The target is a phage protein.

Target sequence: MDRTRLANIAADITLKHFFTDNDVSVISRNFENGDYAVLIKHVDPRYEYGYEYMGIYNFNSVEVAKERHKIMLEVMAGERLIPDE

Starting antibody Fv, numbered sequentially along each chain: VH: DVQLKQSGSSLVQPSQSLSVTCTVSGFSLSDYMIHWVRQSPGKGLEWLGVIFNPGPYDYNAAFISRLSITKDNSKSQVFFKMNSLQARDTAIYYCARAITVVTKKNSRSYWGQGTSVTVSS VL: DIQVTQTPSSLSASLGGKVTITCKTSQDRSVYFAWYQHKPGKGPRLLIHYNSYLLPGIPSRFSGSGSGRDYSFSISNLEPEDIATYYCLQSSQGPTFGGGTKLEIK

A model of the two together, with the target as the first chain:
């Protein structure tokens, strides 16, 4: 997946994060191995240990990135939890 | 089939380190958090920490100074290390994959078989 | 620091009877508890999440309830397979287990 697409997803998620009451943190991270990602951390007591993460990585396909972007927006809106699948 | 298989030491001398490897199969380690929990006679179950791909980490504050959790996604392995063990650290140590969506049909947590660790006095 | 006090530490009960285990939290805001069964030689088994939600495949004789700082877990119609140690867990960032309750059937 090209760097500009991931950057635009990160910008969209970060912007929309300011308009939710849900306990969601947005994390943009570079890793030592050269990988990079945007992640959310969702704190919710419906998770077994009280929180979950979801990420979109440079090595993900455009199809995976689009699906996870939609899921992240739905989680931030309080419409769903981060899925197992 | 989802499986977590543990290895590592069973007998540790005081002040030495514990190392446990958790090898996973049936899922991508890059997509799931792996938690570590121990069961001791004195305190029962204690949550120790968690790792997610590739990091971030979260550790129980009581253990943060002597605990290190790392992983290698290409080998499907999580590495648990705890330093400066004492008799009170005698326990069964577990790696686990938590349930993400508890309402999903057939949702369950998956646990390693446990690593029994004895710290000689 | 969150403290979770689980009582009692041990129970002895008759087959077909009912037992209740209680967890009290030091938190003063809404919290959510899970309940685990732990048998020797096996990993802990999650029975109840979100205070009262029974996981798929868990018999309805297990139940959970509570609010505020006080949460309970009950087993009715006790069976020999219920011999185990039971733990509550307060679901939070940095989750906290209760001290456990060893159940024996007399």
């Amino acid at each position: 997946m090209d760097r500009t697409r991931l950057a635009n997803i990160a910008a969209d998620i970060t912007l929309k994060h300011f308009f939710t009451d849900n306990d969601v943190s947005v994390i943009s991270r570079n890793f030592e191995n050269g990988d990079y990602a945007v992640l959310i951390k969702h704190v919710d007591p419906r998770y077994e240990y009280g929180y979950e993460y979801m990420g979109i990585y440079n090595f993900n396909s455009v199809e995976v990135a689009k699906e996870r972007h939609k899921i992240m927006l739905e989680v931030m809106a309080g419409e769903r939890l981060i899925p197992d699948e | 089939d989802v499986q977590l298989k543990q290895s590592g030491s069973s007998l540790v001398q005081p002040s030495q380190s514990l190392s446990v490897t958790c090898t996973v199969s049936g899922f991508s380690l890059s997509d799931y958090m792996i938690h570590w929990v121990r069961q001791s006679p004195g305190k029962g179950l204690e949550w120790l920490g968690v790792i997610f791909n590739p990091g971030p980490y979260d550790y129980n504050a009581a253990f943060i100074s002597r605990l290190s959790i790392t992983k290698d996604n290409s080998k499907s392995q999580v590495f648990f290390k705890m330093n400066s063990l004492q008799a009170r650290d005698t326990a069964i140590y577990y790696c686990a994959r938590a349930i993400t969506v508890v309402t999903k049909k057939n949702s369950r947590s998956y646990w390693g078989q446990g690593t029994s660790v004895t710290v000689s006095s | 620091d969150i403290q979770v006090t689980q009582t009692p530490s041990s129970l002895s009960a008759s087959l077909g009877g009912k037992v209740t285990i209680t967890c009290k939290t030091s938190q003063d805001r809404s919290v959510y508890f899970a309940w685990y069964q732990h048998k020797p030689g096996k990993g802990p088994r999650l029975l109840i999440h979100y205070n009262s939600y029974l996981l798929p495949g868990i018999p309805s004789r297990f139940s959970g309830s509570g609010s505020g700082r006080d949460y309970s877990f009950s087993i009715s119609n006790l069976e020999p397979e219920d011999i185990a140690t039971y733990y509550c867990l307060q679901s939070s960032q940095g989750p906290t287990f209760g001290g456990g309750t060893k159940l024996e059937i007399k």

Structures and outcomes alike are computed rather than measured, with each effect coming from a comparison of predicted interfaces.

## Mutant 1: light-chain L89S

One would expect the L89S mutant to bind about as tightly as the starting design, which remains the current lead. The CDR-L3 leucine rests against target Y49, whereas serine makes no lasting contact. Other residues also surround that tyrosine, which may make the loss tolerable.

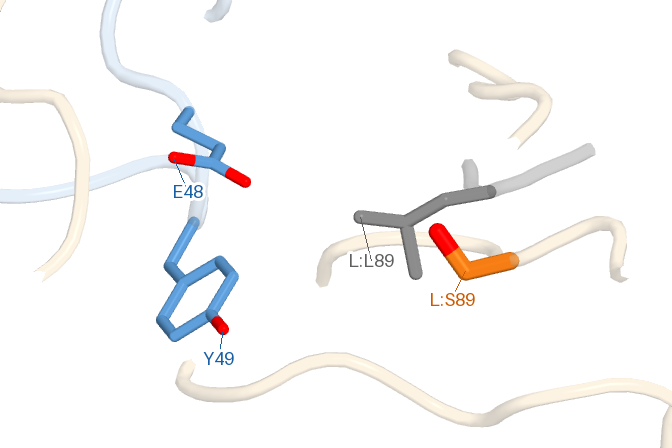
Light-chain L89S beside target E48 and Y49, with the old side chain gray, the new one orange and target residues blue. Dashes in these pictures mark polar contacts in a single prediction; the text counts only contacts that most of the models share.

## Mutant 2: heavy-chain I99Y

With I99Y applied, binding is presumably maintained, and the lead stands. This CDR-H3 residue hydrogen-bonds to target E48 through its backbone, which tyrosine can also do. Added contact with E48 comes alongside small losses elsewhere, for no net gain.

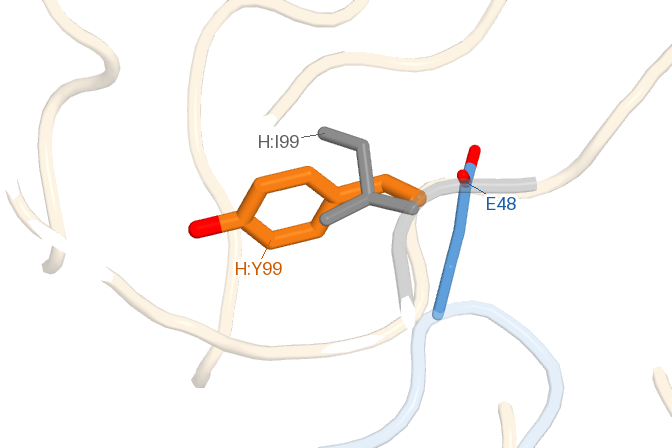
Heavy-chain I99Y beside target E48.

## Mutant 3: light-chain S91D

The predicted effect of S91D on affinity is detrimental, so it is dropped. The CDR-L3 serine hydrogen-bonds to the backbone of target E48. With aspartate, the complex cannot be modelled reliably. Repulsion between neighboring acids is a plausible cause, though no dependable contacts confirm it.

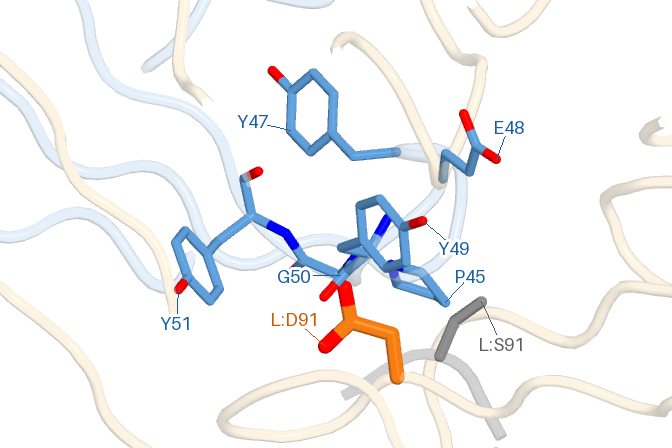
Light-chain S91D laid onto the earlier design's pose, near target Y47, E48, Y49 and G50.

## Mutant 4: heavy-chain F52Y

F52Y, in CDR-H2, is predicted to have a neutral influence on binding and is not kept. Either ring lies against L39 and Y53 on the target's strands. The extra hydroxyl finds no hydrogen-bond partner on the target, suggesting that the ring does the work.

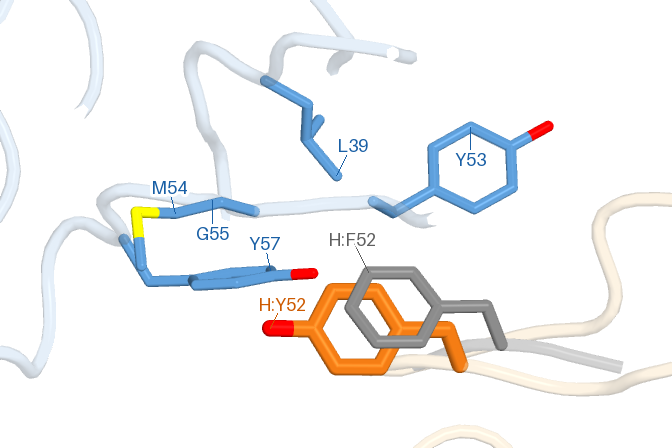
Heavy-chain F52Y beside target L39 and Y53.

## Mutant 5: heavy-chain A98L

The A98L mutant should bind more weakly than the current lead, according to the prediction, and is discarded. The CDR-H3 alanine nestles against target E48 and Y49, while leucine yields no trustworthy binding arrangement. Crowding is a reasonable guess, since leucine needs much more room than a methyl group.

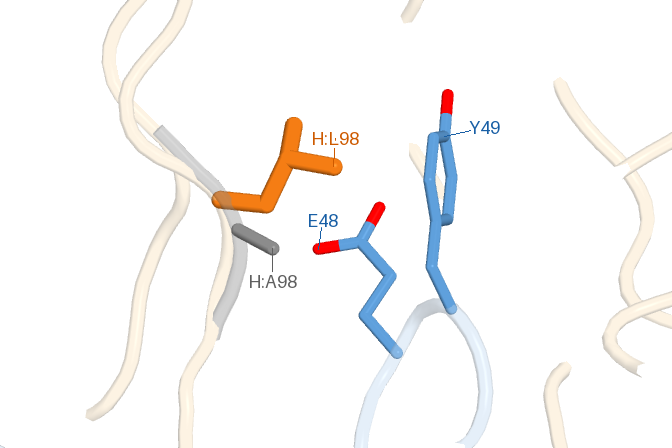
Heavy-chain A98L beside target E48 and Y49.

## Mutant 6: heavy-chain T100R

With T100R applied, binding is presumably greatly enhanced, and this mutant becomes the current lead. The CDR-H3 threonine hydrogen-bonds to target E52 and D84. Arginine forms a salt bridge with E52 and reaches the backbones of target Y53 and P83, while its own backbone still bonds to D84. A long, positive side chain with several hydrogen-bond donors appears well matched to this acidic site.

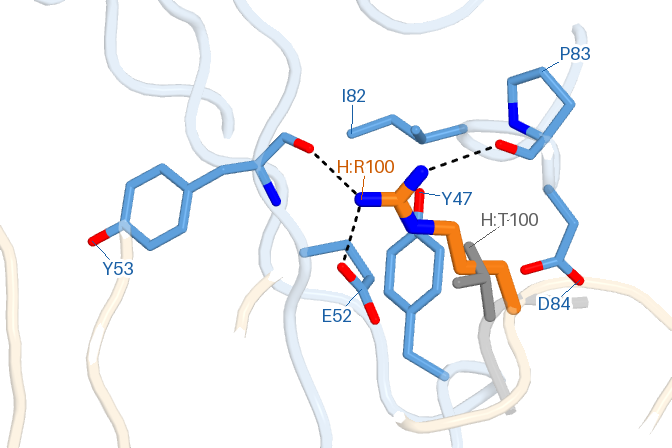
Heavy-chain T100R among target E52, Y53, P83 and D84.

## Mutant 7: heavy-chain R100P

The expected effect of R100P on affinity is strongly detrimental, so arginine stays. Proline retains contact only with target P83, and the antibody shifts on the target. It has neither a charge for target E52 nor a backbone NH to donate, which likely explains the lost salt bridge and hydrogen bonds.

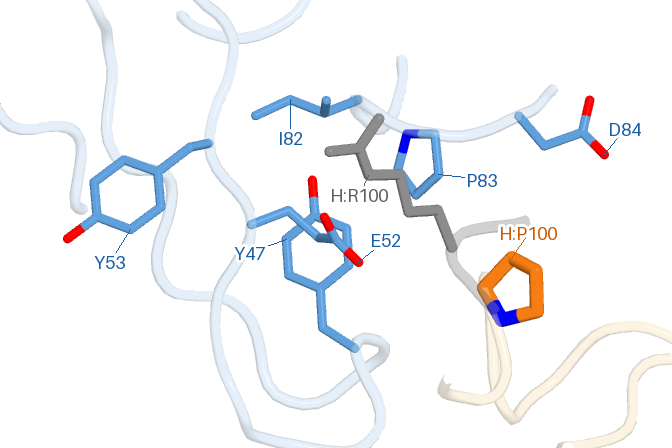
Heavy-chain R100P among target E52, Y53, P83 and D84.

## Mutant 8: heavy-chain A98N

A98N is predicted to disfavor binding and is rejected. Asparagine keeps alanine's contact with target Y49 and gains a hydrogen bond to target E52, but loses touch with target E48. Nearby, heavy-chain R100 loses its bond to the target Y53 backbone. As with leucine, a larger residue seems to disturb a snug fit, and a new hydrogen bond does not compensate.

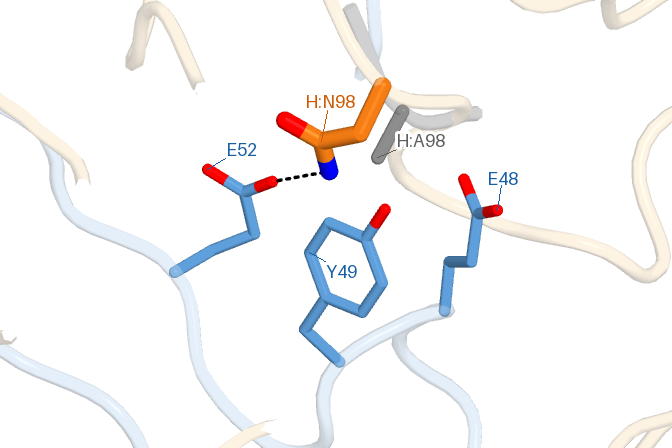
Heavy-chain A98N beside target E48, Y49 and E52.

## Mutant 9: heavy-chain P56I

One would expect the P56I mutant to bind far more tightly than the current lead, which it replaces. The CDR-H2 proline touches only target Y53, while isoleucine also reaches target R29. Its branched hydrocarbon probably covers this strand surface better, and removing proline may let the loop settle differently. Farther away, heavy-chain N106 gains a hydrogen bond to target D84.

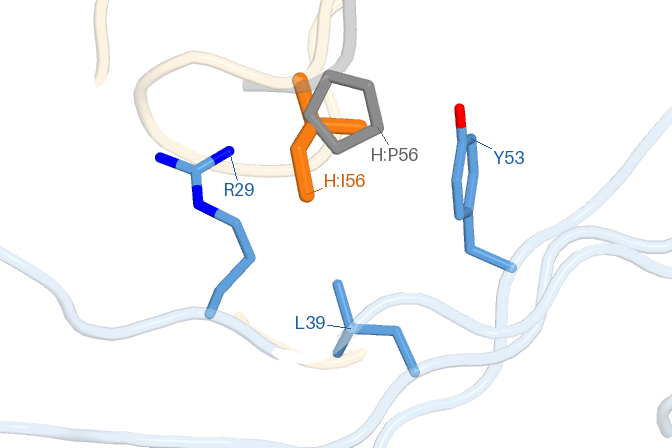
Heavy-chain P56I near target R29, L39 and Y53.

## Mutant 10: heavy-chain S30R

With S30R applied, binding is presumably enhanced, and it joins T100R+P56I in the current lead. The CDR-H1 serine touches target Y57 and bonds to it through the backbone. Arginine gives up that bond but lies against both Y57 and F59 of the target. No salt bridge appears, so the benefit probably comes from covering more aromatic surface.

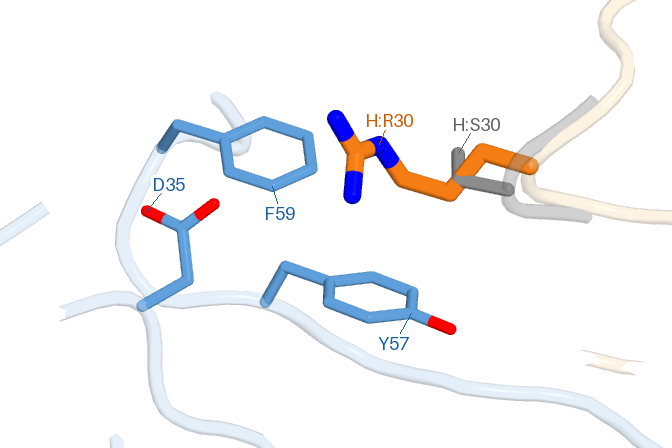
Heavy-chain S30R near target D35, Y57 and F59.

## Mutant 11: heavy-chain R100T

The computed effect of R100T on affinity is detrimental, and the lead is unchanged. The restored threonine touches target Y47 and hydrogen-bonds to target D84, but arginine's links to target E52, Y53 and P83 disappear. Heavy-chain R97 also loses its salt bridge to D84. The gains at the other positions apparently do not make arginine dispensable.

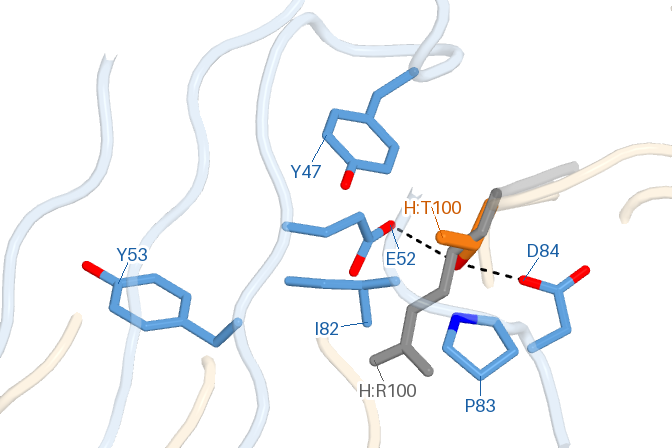
Heavy-chain R100T among target Y47, E52, Y53 and D84.

## Mutant 12: heavy-chain R100S

R100S is expected to disfavor binding, so arginine again stays. Serine touches target E52 and D84 but reproduces neither the salt bridge nor the hydrogen bonds. Together with threonine, this suggests that a short polar side chain cannot substitute for arginine's reach and charge.

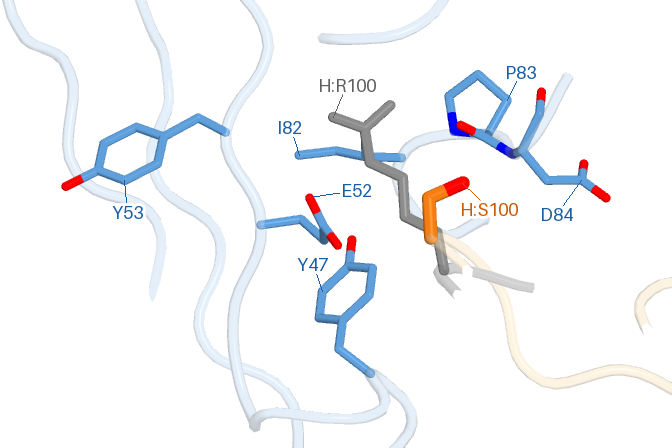
Heavy-chain R100S among target E52, P83 and D84.

## Mutant 13: heavy-chain R30W

The R30W mutant is expected to bind about as tightly as the current lead and is not adopted. Like arginine, tryptophan covers target Y57 and F59. It also touches target F31 and restores the backbone bond to Y57. That an uncharged ring serves equally well supports the idea that size matters more than charge here.

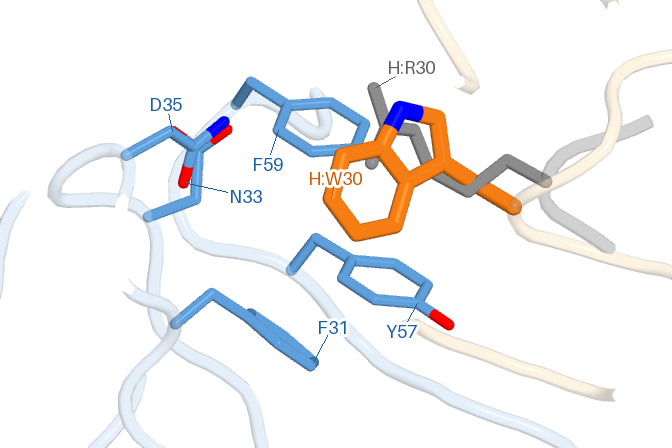
Heavy-chain R30W near target F31, Y57 and F59.

## Mutant 14: heavy-chain I99V

With I99V applied, binding is presumably maintained, and the lead keeps isoleucine. Valine preserves the backbone hydrogen bond to target E48 and also rests against that residue. With both smaller and larger side chains tolerated, this position seems to contribute mainly through its backbone.

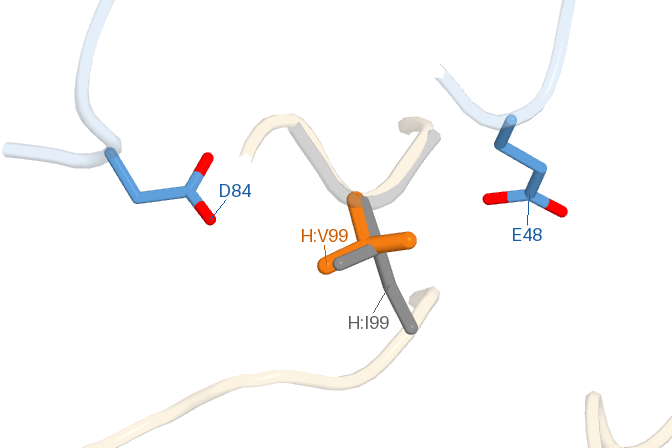
Heavy-chain I99V near target E48 and D84.

## Mutant 15: light-chain S91A

No effect on affinity is expected from S91A, which is not carried forward. In the lead, serine bonds to the target E48 backbone and touches target Y49, whereas alanine only grazes this loop. Light-chain Q93 gains contacts with target K41 and Y51, perhaps offsetting the loss.

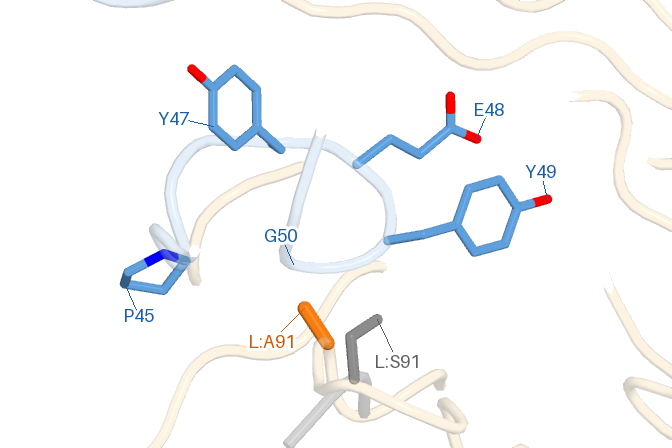
Light-chain S91A beside target Y47, E48, Y49 and G50.

## Mutant 16: light-chain S91P

S91P is modelled as having a neutral influence on binding, so serine stays. Proline keeps the contact with target Y49 but loses the bond to the target E48 backbone. Since alanine is also tolerated, aspartate's earlier setback more likely reflects its charge than the missing hydroxyl.

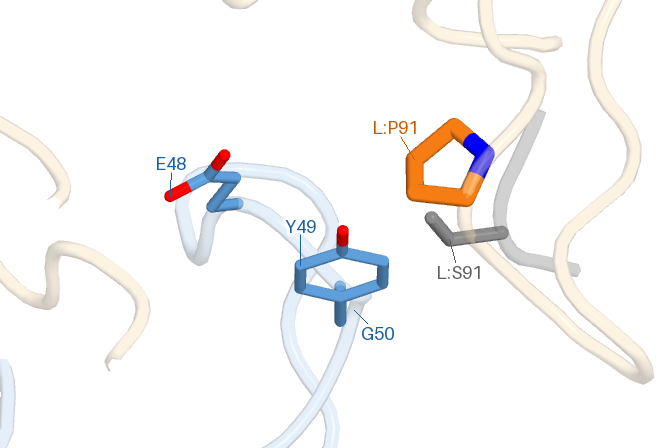
Light-chain S91P beside target E48, Y49 and G50.

## The final design

The best design carries heavy-chain S30R+P56I+T100R. It has a confidently modelled interface and is predicted to bind far more tightly than the starting antibody.

Final sequence: VH: DVQLKQSGSSLVQPSQSLSVTCTVSGFSLRDYMIHWVRQSPGKGLEWLGVIFNPGIYDYNAAFISRLSITKDNSKSQVFFKMNSLQARDTAIYYCARAIRVVTKKNSRSYWGQGTSVTVSS VL: DIQVTQTPSSLSASLGGKVTITCKTSQDRSVYFAWYQHKPGKGPRLLIHYNSYLLPGIPSRFSGSGSGRDYSFSISNLEPEDIATYYCLQSSQGPTFGGGTKLEIK

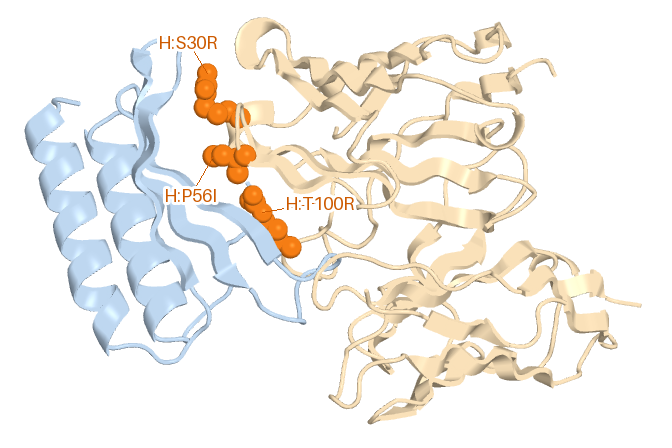
The final complex, with the target pale blue, the antibody pale orange and side chains that differ from the start as orange spheres.

## What this target wants

The predictions favor arginine at heavy-chain 100, where it pairs with target E52 and bonds to the neighboring target backbone. They also favor broad coverage of the target's strands and nearby loop. Heavy-chain isoleucine 56 lies against target R29, F31 and Y53, an aromatic ring at heavy-chain 52 meets target L39 and Y53, and a large residue at heavy-chain 30, arginine or tryptophan, covers target Y57 and F59.

The target loop bearing E48 and Y49 is held by both chains and seems to prefer alanine at heavy-chain 98, a backbone hydrogen bond from heavy-chain 99 and a small, uncharged residue at light-chain 91. Heavy-chain D31 and R97 form salt bridges with target R68 and D84, respectively, though neither was varied.

The predictions argue against larger residues at heavy-chain 98, an acid at light-chain 91, and short side chains, especially proline, at heavy-chain 100.